Designing a minibinder against a CheX-like domain

A glutamate stands out on this target site, a charged side chain beside a largely helical patch of methionines and leucines. The target is a chemotaxis phosphatase CheX-like domain-containing protein from Gammaproteobacteria.

Target sequence: MRNDILVPFVNETIAALESMANLKGESDILTYRDPLDVFIFKGFAVCIAAKTSSGISGKIVMNYDNQTAVAIGNRILTKMLGSFEGATELNDMVRDALAEFSNTAVGLATRHISEARHKIIFGAPVYLLNKEDCEFLLAGVKQIMTIPVDVKNIGRFYFSFLLQSNGE

Starting minibinder, 80 residues: SEQKIKNLLKVASEALDDLESVLDNNRDPVNISGYSFKFKPAAKLIAEELANSPGKYPKLEAEFIALKKRFAALEERIKQ

In silico complex, binder last:
């Protein structure tokens, strides 16, 4: 597995929790190979395509239950706007905040570029709004690696890397 | 309320100032994305407040329209 893809992205996401939301995130860097049929949509997800110059490609999926998504999104919006009454359910403003949060993590993780021999290219975040969207992503996936992130006083969300091509 | 609209207009205006500064200097794509995003939720809330009070704040509405035009111009600069 290419920990040089998923782990930097997770680390920059934890940094973005602090800078964008004043939230403390923690993660074990132990990754698990999940069975292909265990990937479970929890309410909201952001999908980010990832490719390397060596031909490894797949998707990074940041998967949230609704309560955790709303809580994180509200904190991002409160910090950005100075004050914010808070959403009580998942809405477009919360989804957009989480998408920008993911885009920030992508941009910062891109600085973790391998030296001369290859480059990691991340795509723009795309929403996954239901189980069908997630099931469509699983077509052609060969391996799933997952790292949970605990957000202090908020909840847990999950980073999964859905490997589609290993470049061989 | 009028003060809520004024506060949001300030947030939106500062986001565009920062976006323009990044475009003028280093074109850092993370900052371009972040400042563009900062404008959007502020603009959405301003539009909602104005829609709830139609015609009550014509000067603030004119200011909002000008900010939207400014953002559109900055979006064109991003493409360059």
């Amino acid at each position: 597995m290419r920990n040089d893809i998923l782990v930097p992205f997770v680390n920059e996401t934890i940094a973005a929790l602090e800078s964008m939301a004043n939230l403390k995130g923690e993660s074990d860097i132990l990754t698990y190979r999940d069975p292909l049929d265990v990937f479970i949509f929890k309410g909201f997800a952001v999908c980010i395509a990832a490719k390397t110059s060596s031909g490894i490609s797949g998707k990074i999926v940041m998967n949230y239950d609704n309560q955790t998504a709303v809580a994180i999104g509200n904190r991002i919006l409160t910090k950005m706007l100075g004050s914010f009454e808070g959403a009580t359910e998942l809405n477009d403003m919360v989804r957009d905040a989480l998408a920008e949060f993911s885009n920030t993590a992508v941009g910062l993780a891109t600085r973790h570029i391998s030296e001369a021999r290859h480059k990691i290219i991340f795509g723009a975040p795309v929403y996954l709004l239901n189980k069908e969207d997630c099931e469509f992503l699983l077509a052609g996936v060969k391996q799933i690696m997952t790292i949970p992130v605990d957000v202090k006083n908020i909840g847990r969300f999950y980073f999964s890397f859905l490997l589609q091509s290993n470049g061989e | 309320s009028e003060q809520k609209i004024k506060n949001l207009l300030k947030v939106a205006s500062e986001a565009l100032d920062d976006l323009e500064s990044v475009l003028d200097n280093n074109r850092d794509p993370v900052n371009i994305s972040g400042y563009s995003f900062k404008f959007k939720p502020a603009a959405k809330l301003i539009a909602e407040e104005l829609a709830n009070s139609p015609g009550k704040y014509p000067k603030l509405e004119a200011e909002f329209i000008a900010l939207k035009k400014r953002f559109a111009a900055l979006e064109e600069r991003i493409k360059q």

That glutamate is target Glu100, and the binder meets it and its surroundings mainly through helix 2. Every structure here is modelled, and every effect on binding is a computed judgment of the interface, not a measurement. Each round makes one or more swaps in the template, meaning the best design so far, and is compared with it.

Round 1. Binder Ser33, on helix 2, hydrogen bonds to target Glu100 and Asn103. What does Ser33Lys do? Prediction: The effect on binding is negative, and the starting design remains the template. No reliable pose emerges for the variant. Lysine might seem a natural partner for glutamate, but it may be too long for a spot where serine bonds at close range.

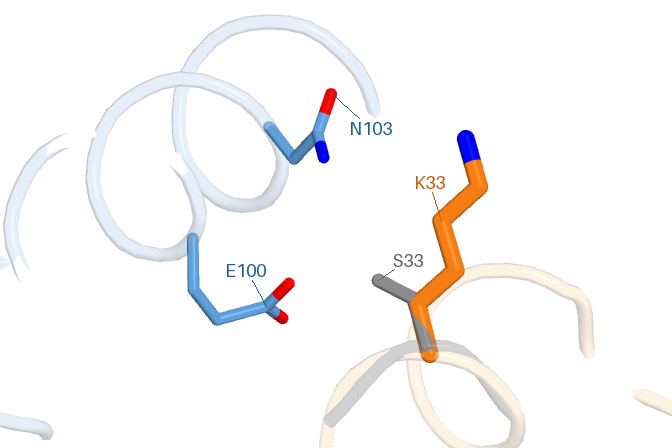
Ser33Lys beside target Glu100 and Asn103, with the old side chain gray, the new one orange and target residues blue. The close-ups each come from a single predicted structure, whose polar contacts are dashed; only those that persist from model to model count as bonds in the text.

Round 2. Further along helix 2, binder Lys38 rests against target Met80, and binder Leu45 against target Phe84 and Met93. How do Lys38Tyr and Leu45Tyr fare together? Prediction: The pair has a strongly negative predicted effect and is dropped. The binder cannot be placed with confidence. The bulky rings may crowd the interface, though neither swap can be blamed individually.

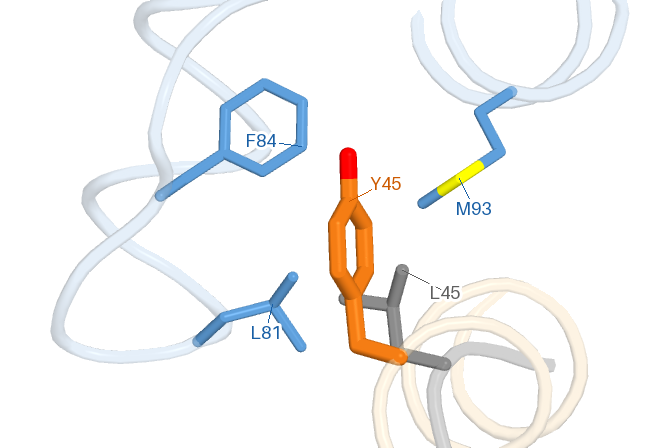
Leu45Tyr with target Leu81, Phe84 and Met93.

Round 3. Binder Val30, early in helix 2, touches target Gly107. What follows from Val30Leu? Prediction: The effect is large and positive, so Leu30 enters the template. Leucine keeps Gly107 and extends to target Leu108 and Arg111. Elsewhere, binder Lys4 gains a salt bridge to target Glu85, while binder Val11 loses touch with target Leu81. Having no side chain, Gly107 probably leaves a hollow that leucine fills better than valine.

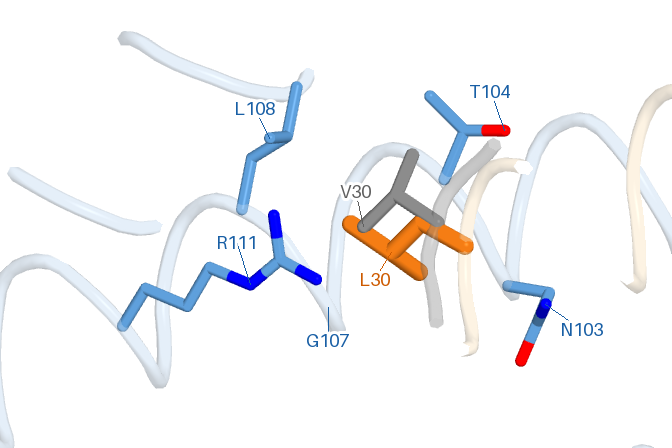
Val30Leu with target Gly107, Leu108 and Arg111.

Round 4. Binder Phe37, on helix 2, lies among target Met80, Asp96, Ala97 and Glu100. What happens when Phe37Tyr adds a hydroxyl? Prediction: A strongly negative effect is expected, and Phe37 stays. The modelled complex is too uncertain to show new contacts. The ring may sit so snugly that a hydroxyl finds neither room nor a hydrogen-bond partner.

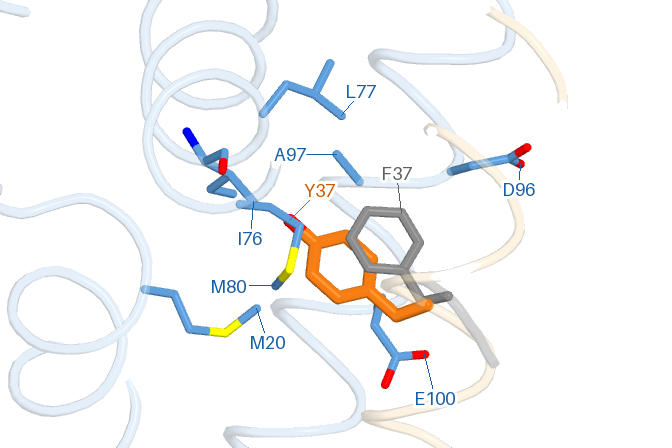
Phe37Tyr among target Met80, Asp96, Ala97 and Glu100.

Round 5. Binder Leu45 leans on target Phe84 and Met93. How does Leu45Lys compare? Prediction: The effect comes out strongly negative, leaving the template unchanged. Lysine still meets Met93 but loses Phe84. A flexible chain with a charged tip is probably a poor replacement for a branched hydrocarbon on this oily surface.

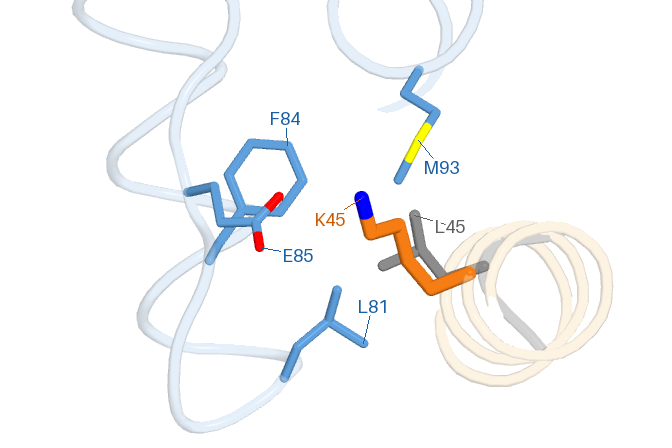
Leu45Lys near target Phe84, Glu85 and Met93.

Round 6. The ring of binder Phe37 contacts target Met80, Asp96, Ala97 and Glu100. What comes of Phe37Ile? Prediction: The swap is set aside, with a large negative effect on modelled binding. No dependable arrangement is found. Hydrophobicity alone seems insufficient here, since isoleucine is nonpolar but lacks the reach and flat face of the ring.

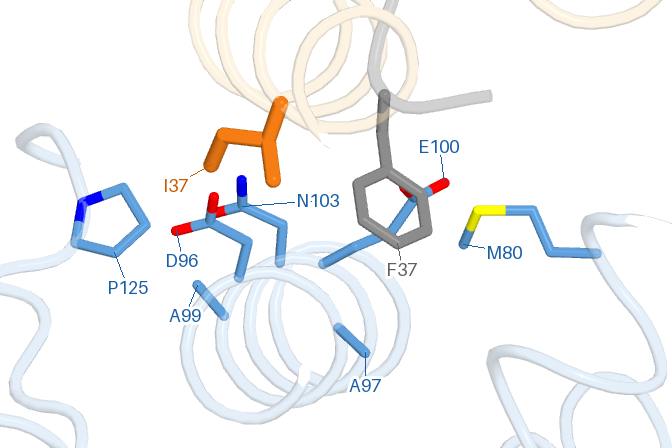
Phe37Ile with target Met80, Asp96, Ala97 and Glu100.

Round 7. Binder Ser33 still hydrogen bonds to target Glu100 and Asn103. What does Ser33Lys do now that the template carries Leu30? Prediction: This time the effect is strongly negative, and serine is retained. The pose is again uncertain. A loss in both backgrounds suggests a local problem, plausibly lysine's length and the removal of the serine hydroxyl.

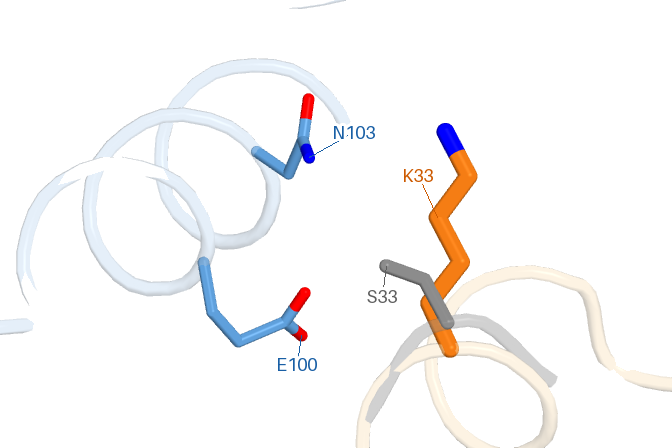
Ser33Lys next to target Glu100 and Asn103.

Round 8. On helix 2, binder Gly34 makes a backbone hydrogen bond to target Glu100, while binder Leu45 meets target Phe84 and Met93. What is the result of Gly34Tyr with Leu45Ile? Prediction: Their joint effect is positive, and both are carried forward. Tyr34 keeps the backbone bond and adds contact with target Met80, Ile45 keeps leucine's partners, and binder Pro41 picks up target Leu81. Fuller coverage of the nonpolar patch may explain the gain, but the credit cannot be divided between the swaps.

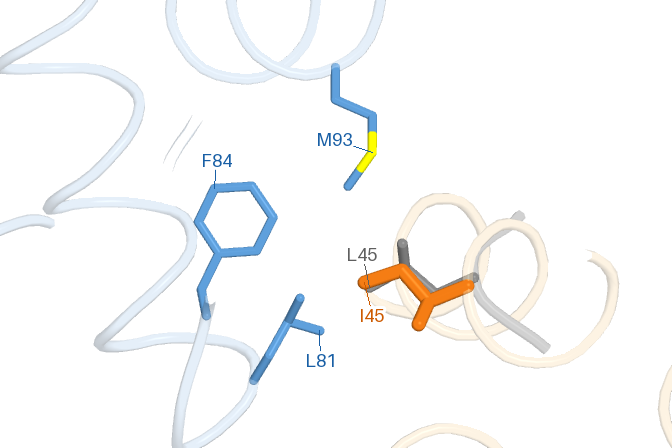
Leu45Ile with target Leu81, Phe84 and Met93.

Round 9. In the current template, binder Leu30 sits against target Asn103, Gly107, Leu108 and Arg111. How does Leu30Met fare? Prediction: The computed effect is strongly negative, so leucine stays. Methionine holds Gly107 and Leu108 but gives up Asn103 and Arg111. Leucine's forked end probably spans this surface in a way that a slender, unbranched chain does not.

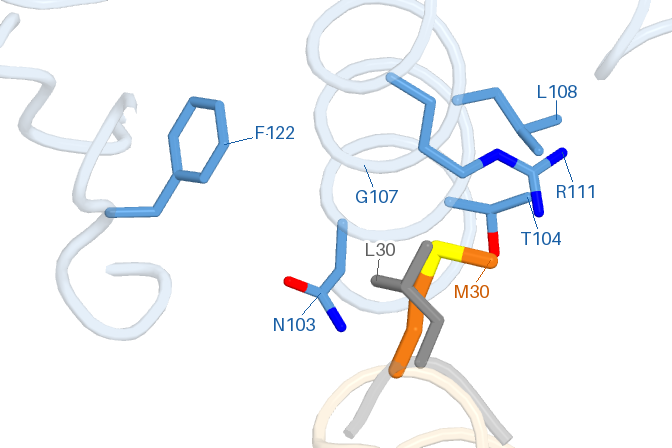
Leu30Met with target Asn103, Gly107, Leu108 and Arg111.

Round 10. What if Leu30Val restores the binder's original residue, where leucine touches target Asn103, Gly107, Leu108 and Arg111? Prediction: Reverting has a negative effect, and the template keeps Leu30. Valine contacts target Thr104, Gly107 and Leu108. Like methionine, it misses Asn103 and Arg111, which suggests that leucine's advantage combines length with branching.

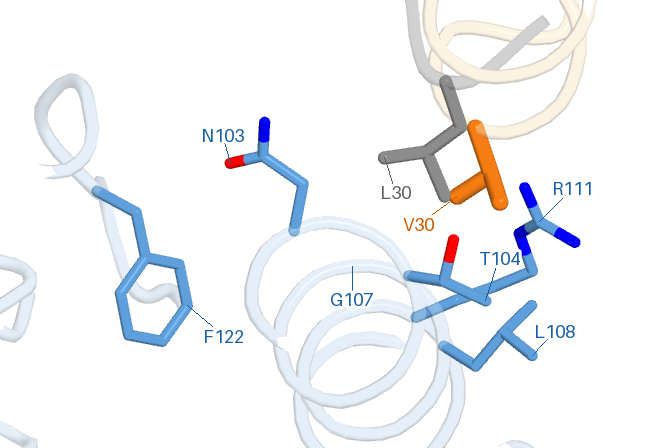
Leu30Val with target Thr104, Gly107, Leu108 and Arg111.

Round 11. Binder Asp28, in a loop, forms a salt bridge with target Arg111. Binder Tyr34 touches target Met80 and bonds through the backbone to Glu100. What do Asp28Gln and Tyr34Asn do together? Prediction: The effect is negative by a wide margin, and neither is kept. The variant has no trustworthy pose. Losing the charge, the ring or both could be responsible.

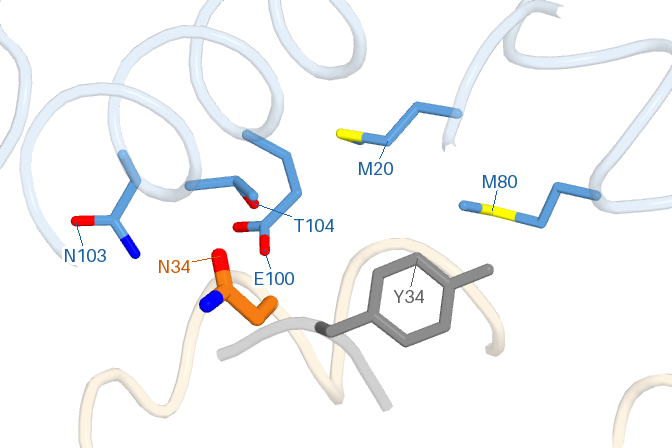
Tyr34Asn laid onto the earlier design's pose, near target Met20, Met80 and Glu100.

Round 12. Binder Asp28 pairs with target Arg111. What does Asp28Thr do on its own? Prediction: A large negative effect leaves aspartate in place. Threonine makes no lasting contact with the target, and binder Leu30 loses target Gly107 and Arg111 while gaining Thr104. The salt bridge may therefore both attract the arginine and help keep the nearby leucine seated.

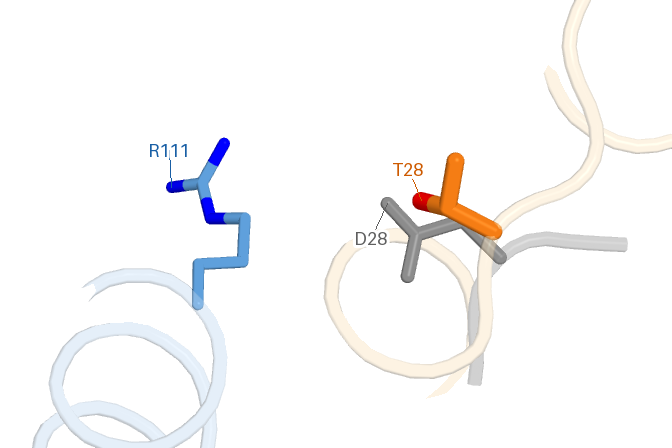
Asp28Thr beside target Arg111.

Round 13. Binder Pro41, within helix 2, contacts target Leu77 and Leu81. How does Pro41Val turn out? Prediction: The effect on computed binding is positive, and Val41 joins the template. Valine keeps both leucines and also reaches target Met93. Its branched side chain probably fills this hydrophobic patch better, and restoring the backbone NH that proline lacks may steady the helix.

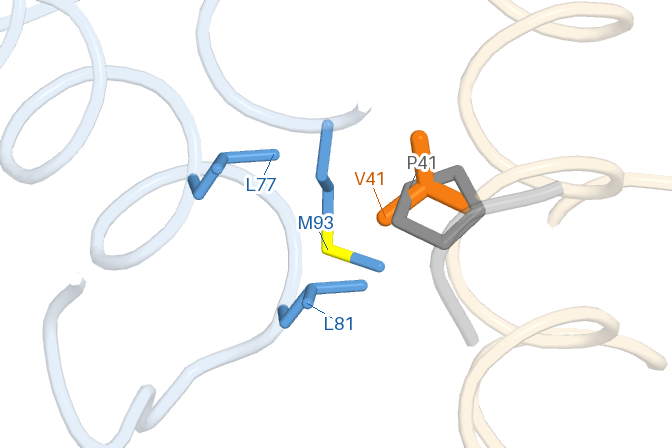
Pro41Val with target Leu77, Leu81 and Met93.

Round 14. Binder Phe37 remains nestled against target Met80, Asp96, Ala97 and Glu100. What does Phe37Met bring? Prediction: Its effect is negative, so the template is unchanged. Methionine retains Met80 and Asp96 but loses Ala97 and Glu100, although binder Val41 gains target Met80. A flexible chain seems able to enter this space without covering it as the ring does.

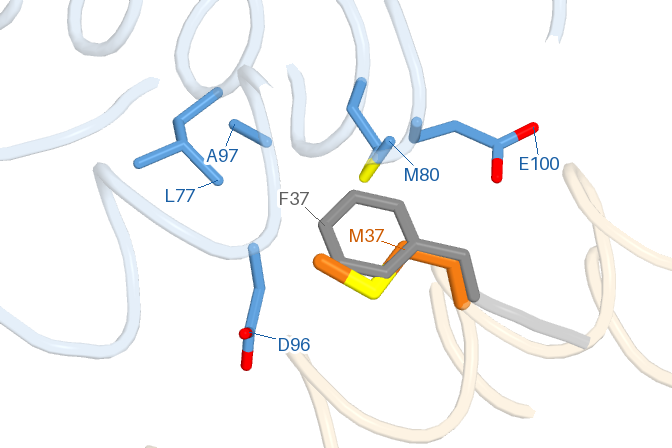
Phe37Met among target Met80, Asp96, Ala97 and Glu100.

Round 15. Binder Tyr34 now lies against target Met20 and Met80, with its backbone bond to Glu100 intact. What happens with Tyr34Leu? Prediction: The effect is about neutral, and Tyr34 stays. Leucine only grazes Met20, Met80 and Glu100. The contacts do not explain why so little changes, but the result suggests that the ring is not essential.

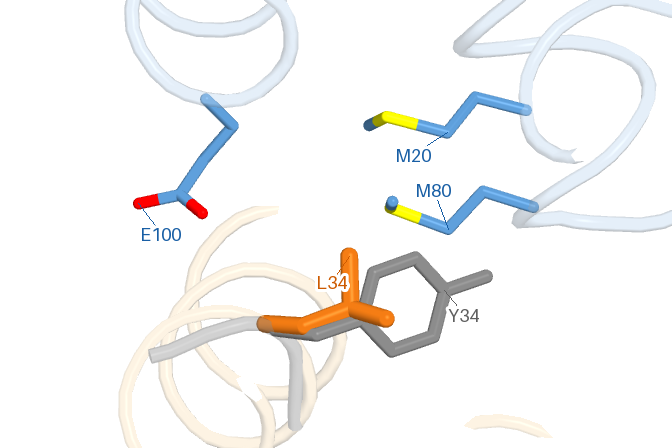
Tyr34Leu with target Met20, Met80 and Glu100.

The best design overall carries Val30Leu, Gly34Tyr, Pro41Val and Leu45Ile. Its interface is modelled with confidence, and the predicted effect relative to the start is strongly positive.

Final sequence: SEQKIKNLLKVASEALDDLESVLDNNRDPLNISYYSFKFKVAAKIIAEELANSPGKYPKLEAEFIALKKRFAALEERIKQ

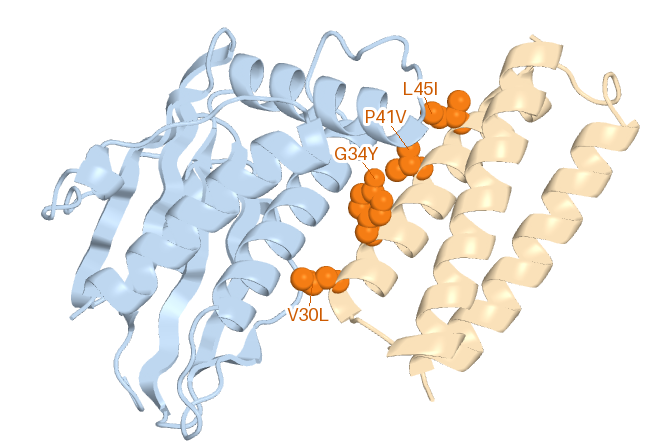
The whole final complex, with the target pale blue, the binder pale orange and side chains that differ from the start as orange spheres.

The predictions favor a binder that lays a closely fitted nonpolar stripe along helix 2. Binder position 30 does best with leucine, over target Gly107, Leu108 and Arg111. Position 37 prefers phenylalanine, among target Met80, Asp96, Ala97 and Glu100. Positions 41 and 45 suit branched hydrocarbons, here valine and isoleucine, against target Leu77, Leu81, Phe84 and Met93. Position 34 takes tyrosine or leucine about equally.

They also favor keeping the binder's polar anchors: Asp28 opposite target Arg111, and the small Ser33 beside target Glu100 and Asn103. Binder helix 1 adds contacts with target Leu81 and Glu85 that no swap tests. The binder choices predicted to weaken binding are threonine at 28, methionine or valine at 30, lysine at 33 or 45, and tyrosine, isoleucine or methionine at 37, as well as Lys38Tyr paired with Leu45Tyr and Asp28Gln paired with Tyr34Asn.